The target is a nuclear transport factor 2 family protein from Flavobacteriaceae. Its binding site spans several strands, a flanking helix and nearby loops, with a hydrophobic center and acidic residues around the rim.

Target sequence: MSYKDLVTDFLYSEYYKDKSVFKDFVHPKLELNWNSSDGFLKLDFDGFFEMVQNMGKTFVALTPEFSHIFAENNKVCVRFTYHVETLEHEESLPLAHFMSIWEVEDEKIRKGFLMSHAADDSVDNIFSYIEN

Starting binder, a helical miniprotein of 81 residues: MKIEKIETKKEAIRAFARLFFEPNSAKRTVEALEEFIKKTKASKEDKEELFRLFELMLKNPPGFWYYASEGIKELLKVLKQ

Here is the predicted structure of the unmutated complex.
């Protein structure tokens, strides 16, 4: 499986709902570096696991929508939007937009470098994250 | 970044769900949510429980995501009324 395919499968997976899926994709030595407009969040395996386990209690689905994906060796760049569907809300909502670099080691996600910002209902913002 | 005013249930749900990714925005987001929730027709008891969960989330950094998950469940309950 290519590095690009592995990262694609991870982002489309239900890693937030199933512990075995999480452990299949995420390296025990994970380093996740996440910059947003309001600060920096650094997570290791246990921290990222705790976050996604709590997300899975209330998120029915996180669905990625890619504008760009490409790889150079073990580094995969993905520009995407996550859409969320919550427990009792039927409509999928754009949640956050990402520019990300993922590093693969031992067929698992070893590192992530994420830059994210809030999504909204702006047509221009939403369409800028749709590949054409 | 300025937080958009919360005027609809959809906006409230998105704003709160986003806190899983943006815990540093929690105080501003909770303030906007509380302003919106006060105007809803939900019971006083359910509103008070939601606000208690918001407070617990803000004052307990090690438990942030746990209280966020409990908070969104209560938010959805409030918004159904």
């Amino acid at each position: 499986m290519s590095y690009k395919d592995l990262v694609t499968d991870f982002l489309y997976s239900e890693y937030y709902k199933d512990k075995s899926v999480f452990k299949d994709f995420v390296h025990p030595k994970l380093e996740l570096n996440w910059n947003s407009s309001d600060g920096f969040l650094k997570l290791d395996f246990d921290g990222f696991f705790e976050m996604v386990q709590n997300m899975g209690k209330t998120f029915v689905a996180l669905t990625p929508e890619f504008s760009h994906i490409f790889a150079e060796n073990n580094k995969v760049c993905v520009r995407f939007t996550y859409h969320v569907e919550t427990l009792e809300h039927e409509e999928s909502l754009p949640l956050a937009h990402f520019m990300s670099i993922w590093e693969v080691e031992d067929e698992k996600i070893r590192k992530g470098f994420l830059m994210s910002h809030a999504a909204d209902d702006s047509v221009d913002n939403i369409f800028s994250y749709i590949e054409n | 970044m300025k937080i958009e005013k919360i005027e609809t249930k959809k906006e409230a749900i998105r704003a709160f769900a986003r806190l899983f990714f943006e815990p540093n925005s929690a105080k501003r987001t909770v303030e906007a949510l509380e302003e919106f929730i006060k105007k809803t027709k939900a019971s006083k008891e359910d509103k008070e429980e939601l606000f208690r969960l918001f407070e617990l989330m803000l004052k307990n950094p090690p438990g942030f995501w746990y209280y966020a998950s409990e908070g969104i469940k209560e938010l959805l309950k409030v918004l159904k009324q």

All structures and outcomes here are computed, so statements about binding describe the quality of a predicted interface, untested by experiment. Each variant is made from the best design so far, called the parent, and compared with it.

We begin with the binder replacements E4L and R28K. E4, in a loop, lies near the like-charged target D120, while R28 in helix 2 forms a salt bridge with target D38. The pair is expected to reduce affinity sharply, and no reliable binding mode emerges. Lysine keeps the charge but may lack the reach arginine needs for that bridge, although E4L could also be responsible.

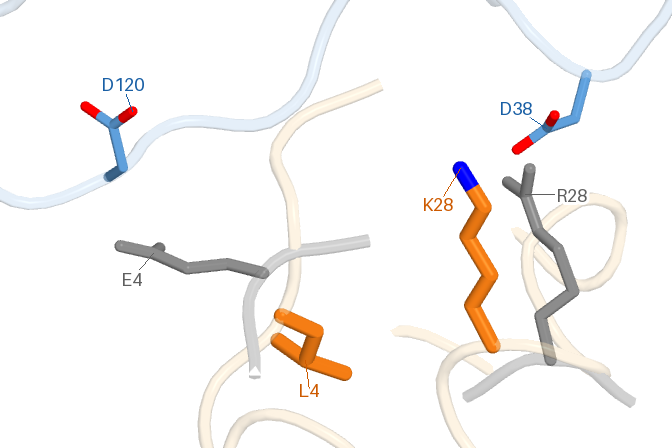
R28K and E4L laid onto the parent's pose near target D38 and D120, with old side chains gray, new ones orange and target residues blue. Throughout, dashed lines are the polar contacts of just the one model drawn; the description keeps to bonds found in a majority of the models.

L76V shortens a side chain in binder helix 4 that only grazes target T86, L87 and E88. Affinity is expected to fall. Valine rests against target E88, and binder R14 and R18 gain hydrogen bonds to the target backbone, but the salt bridge from binder K10 to target D121 disappears. That loss may outweigh the gains.

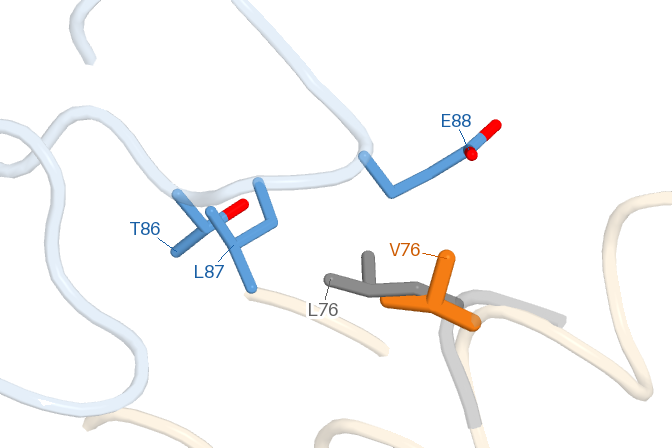
L76V beside target T86, L87 and E88.

In binder helix 1, R14Y replaces an arginine that lies against target L95 and D120 and pairs with D121. A large reduction in affinity is expected, and the binder can no longer be placed with confidence. Arginine probably suits this spot because its aliphatic stem meets the leucine while its charged tip serves the acidic loop. Tyrosine cannot supply that charge.

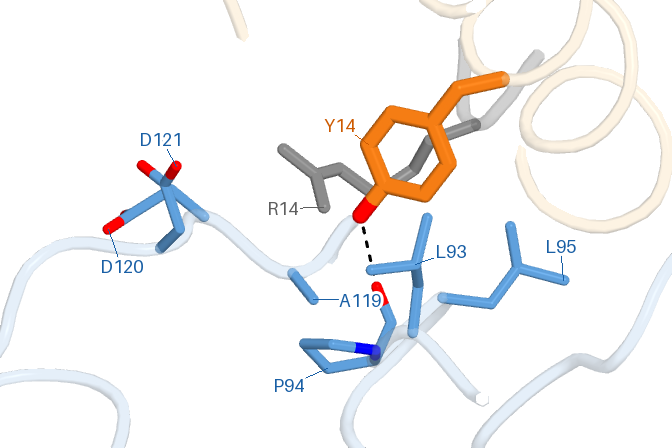
R14Y among target L95, D120 and D121.

The next variant combines W65Y and I72M in helix 4. The tryptophan touches target L41, L43, M51 and N54, and the isoleucine touches T58. Together they are expected to enhance affinity. Tyrosine keeps only target M51 and N54, while methionine still meets T58. A smaller ring or a more flexible chain may sit more comfortably against the target helix, but the contacts do not explain the gain or show which replacement supplies it. Both pass into the new parent.

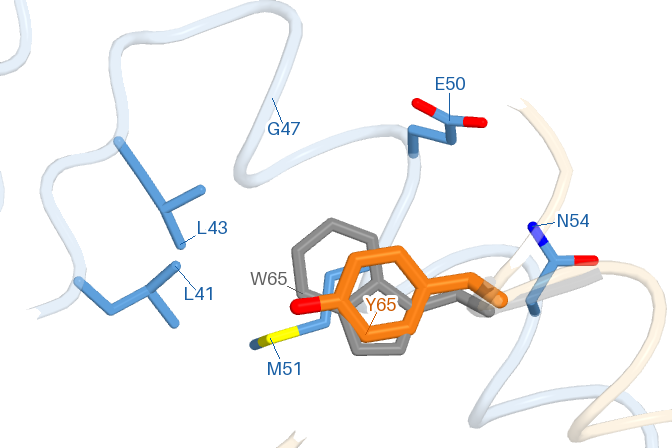
W65Y with target L41, L43, M51 and N54.

R18H changes a helix 1 residue lying against target L95 and A118. This is expected to enhance affinity, and H18 is carried forward. Histidine keeps the same neighbors, while binder E22 gains hydrogen bonds to target S36 and the backbone of S37. The compact ring may leave E22 freer to settle against that loop, so the benefit could be indirect.

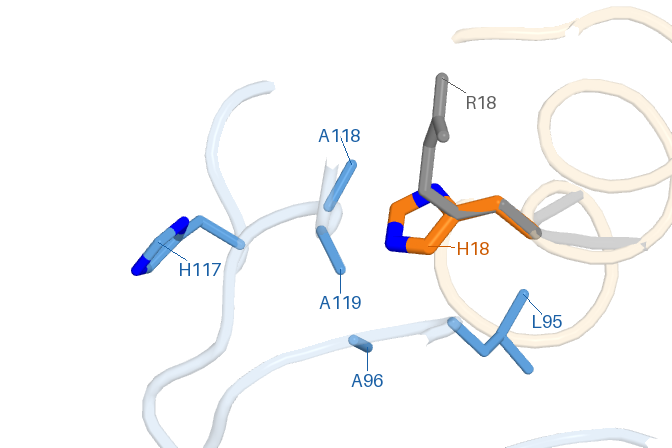
R18H beside target L95 and A118.

E22F replaces that glutamate, a loop residue that hydrogen-bonds to target S36 and the backbone of S37 and D38, despite sharing the charge of D38. Expected affinity drops steeply. Phenylalanine touches target S36, D38, A96, H117 and A118, but the binder shifts and its R28 loses the salt bridge to D38. Added hydrophobic contact apparently cannot repay the lost polar interactions.

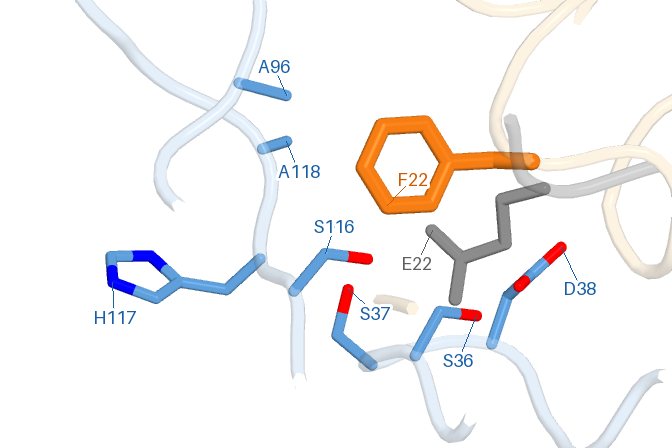
E22F among target S36, S37, D38, A96, H117 and A118.

Now consider F21N in helix 1. The phenylalanine occupies a pocket formed by target W34, M55, L62, Y82, L95, A96 and F98. The replacement is expected to reduce affinity greatly, leaving no dependable model of the complex. A small amide would likely underfill this hydrophobic pocket and pay a price for burying its polar groups.

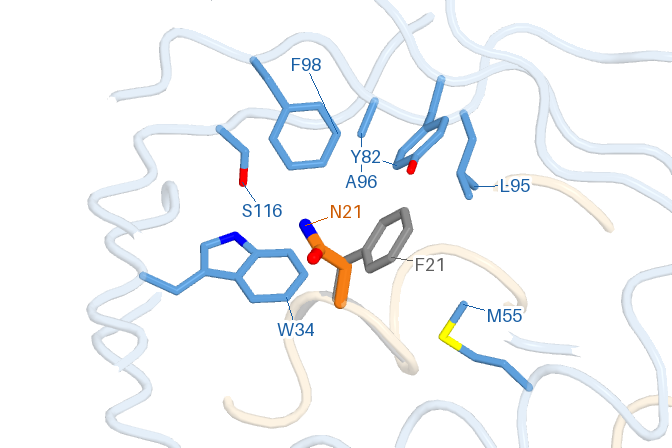
F21N laid onto the parent's pose, near target W34, M55, Y82 and F98.

T29V changes a helix 2 threonine that has no consistent contact with the target. Affinity is expected to stay about the same, and the parent is retained. Valine makes no lasting contact either, which probably explains why exchanging a hydroxyl for a methyl matters so little.

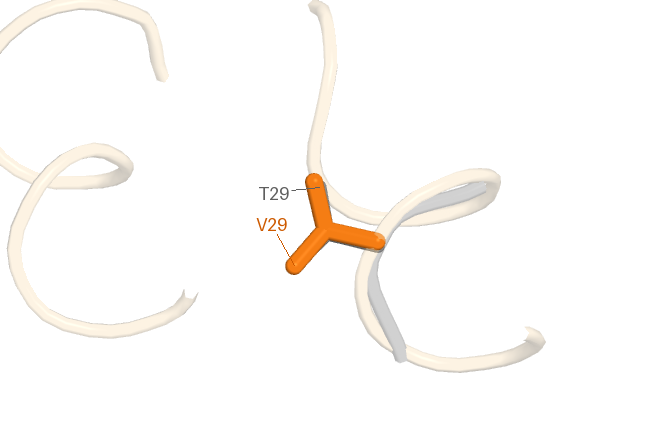
T29V, with no target residue close enough to draw.

E22S and Y65I come together. Binder E22 hydrogen-bonds along target S36 to D38, and Y65 rests on target M51 and N54. The expected result is a severe loss of affinity, with no trustworthy placement of the binder. Serine may be too short to reach the glutamate's partners, and isoleucine lacks a flat ring, but the two effects cannot be separated.

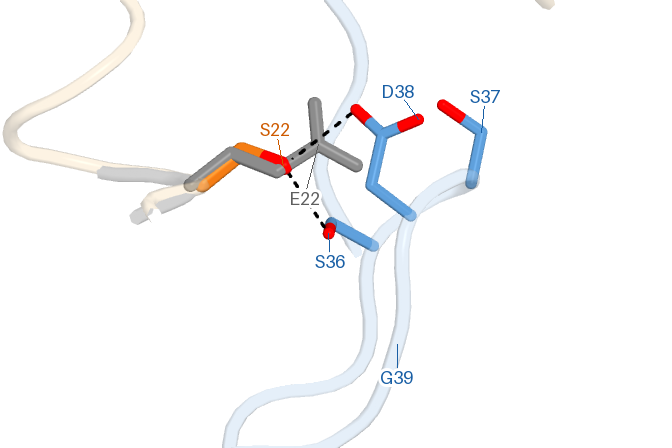
E22S near target S36, S37 and D38.

F20L and F21L replace adjacent rings in helix 1. F20 lies against target N54, M55 and F59, and F21 fills the pocket lined by target W34, Y82 and F98. This variant is expected to reduce affinity substantially, and its position on the target is uncertain. Since leucine is also hydrophobic, size and aromatic shape probably matter at one or both positions.

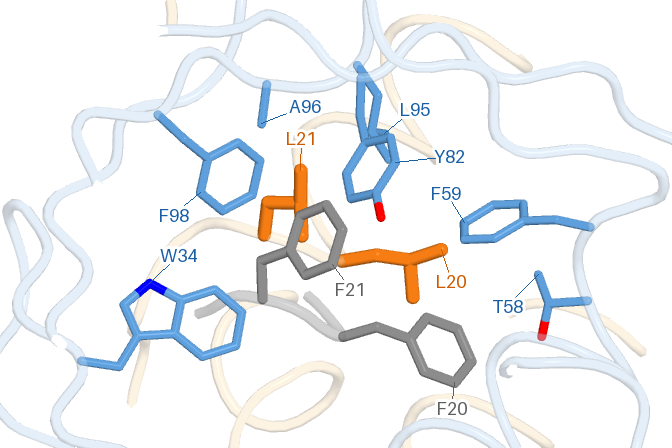
F20L and F21L among target W34, F59, Y82 and F98.

Next, F21H is paired with M72Q. Binder F21 sits in its hydrophobic pocket, and M72 in the parent touches target T58 and T86. Affinity is expected to be far lower, and no convincing complex forms. Histidine offers a ring, but a smaller and more polar one that may suit the pocket poorly. The added polarity of glutamine could also contribute.

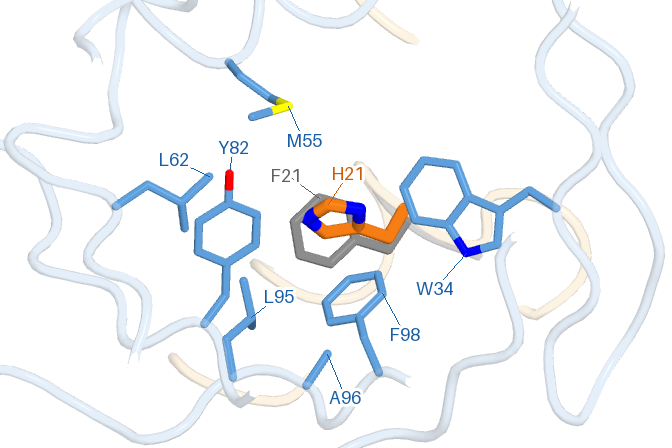
F21H laid onto the parent's pose, amid target W34, M55, L62, Y82 and F98.

F20Y adds a hydroxyl to the ring touching target N54, M55 and F59, while K80R alters a helix 4 lysine with no stable target contact in the parent. The combination is expected to reduce affinity markedly. R80 also stays clear of the target, whereas tyrosine keeps the old neighbors and hydrogen-bonds to target T58. However, the binder moves, K10 loses its bridge to target D121, and E22 loses its bond to the target S37 backbone. Accommodating the hydroxyl plausibly causes this shift, though F20Y is not tested alone.

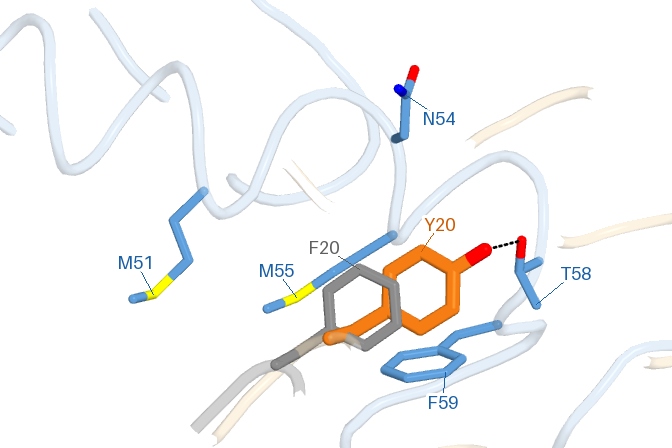
F20Y beside target N54, M55, T58 and F59.

Y65V and L76N both lie in helix 4, where the parent's Y65 contacts target M51 and N54 and its L76 contacts target H89. Expected affinity falls a long way. Valine retains only target N54, and asparagine meets L87 instead of H89. Elsewhere, binder F21 loses target L62 and binder P23 loses target L41. Reduced hydrophobic coverage from either replacement may loosen the wider interface.

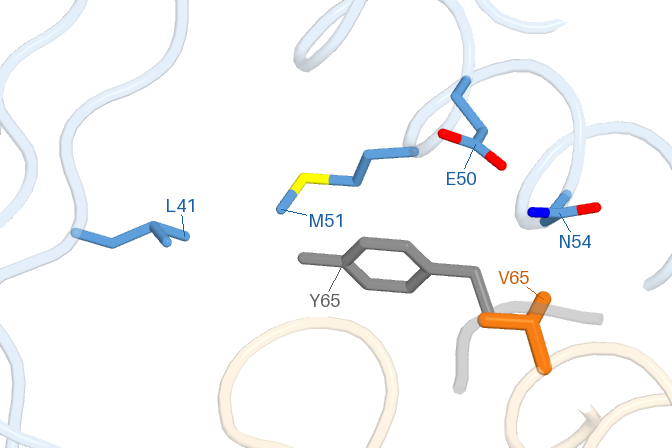
Y65V near target L41, M51 and N54.

F21V and E22H replace the binder's pocket-filling ring and the glutamate bonded along target S36 to D38. A major reduction in affinity is expected, and the binding mode is unresolved. Valine would probably leave much of the pocket empty, while histidine may fail to reproduce the glutamate's hydrogen bonds.

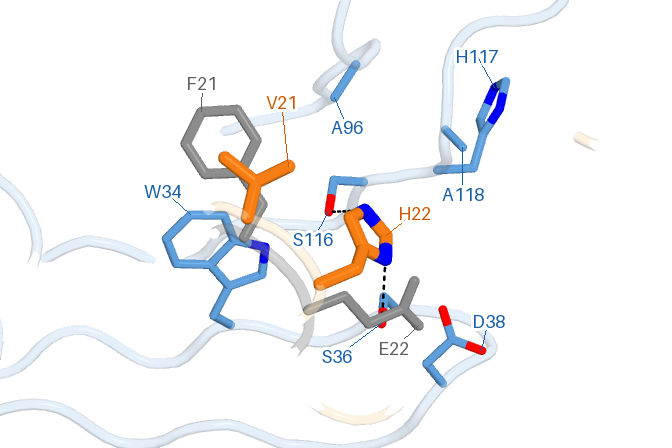
F21V and E22H near target W34, S36, D38 and H117.

In helix 1, K10L accompanies H18N. The lysine touches target L93 and forms a salt bridge with D121, and the histidine lies against target L95 and A118. These replacements are expected to reduce affinity heavily, with no credible arrangement on the target. Leucine cannot make the salt bridge, and asparagine may cover L95 less well than histidine or arginine. Either could account for the result.

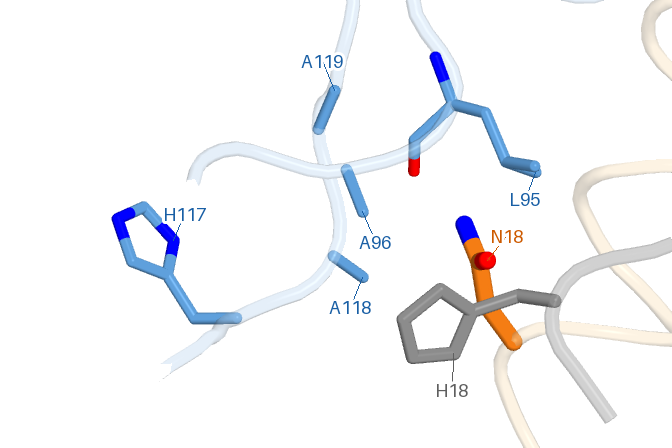
H18N laid onto the parent's pose, beside target L95 and A118.

M1Q and I13S replace the binder's terminal methionine, which touches target S37 and D38, and a helix 1 isoleucine resting on target L93. Affinity is expected to suffer badly, and the binder finds no well-defined position. Serine likely gives up the hydrophobic contact with L93, although a contribution from M1Q cannot be excluded.

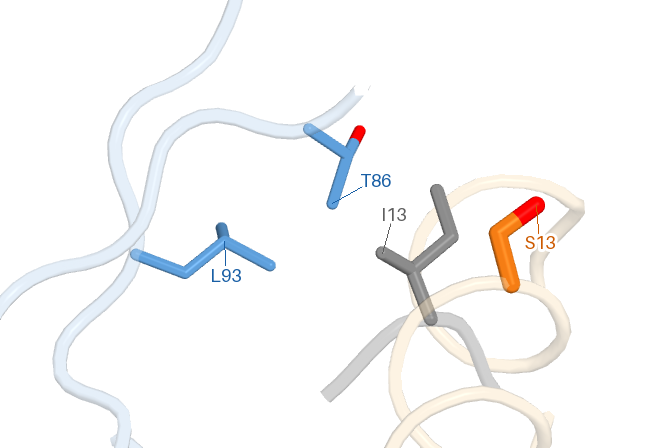
I13S laid onto the parent's pose, near target T86 and L93.

The best design overall carries R18H, W65Y and I72M. Its interface is confidently modelled, and its affinity is expected to be much higher than that of the starting binder.

Final binder: MKIEKIETKKEAIRAFAHLFFEPNSAKRTVEALEEFIKKTKASKEDKEELFRLFELMLKNPPGFYYYASEGMKELLKVLKQ

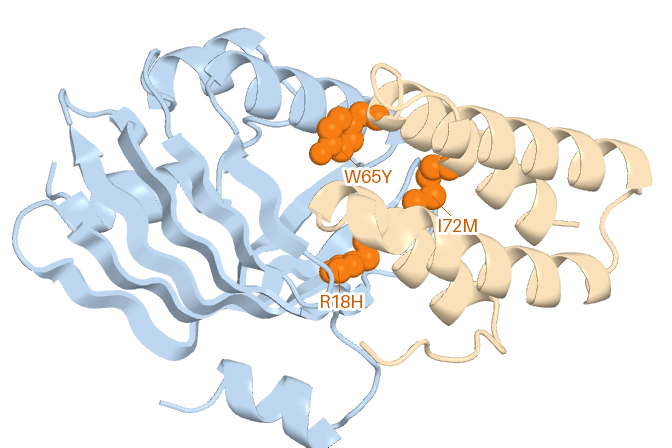
The final complex, with the target pale blue, the binder pale orange and the side chains that differ from the start as orange spheres.

For this target, the predictions favor a hydrophobic core held in place by polar contacts at the rim. Binder position 21 wants phenylalanine in the pocket around target W34, Y82 and F98. Variants that change several positions also support, less directly, phenylalanine at 20 and isoleucine at 13. At the rim, the favored binder residues are K10 and R14 facing target D121, R28 facing D38, and E22 bonded to S36 and the adjoining loop, with the clearest evidence for R14 and E22.

The predictions also prefer histidine to arginine at binder position 18, the pair Y65 and M72 against the target helix, and leucine to valine at 76. They disfavor smaller or more polar side chains in the core, and trading the rim's salt bridges and hydrogen bonds for hydrophobic bulk.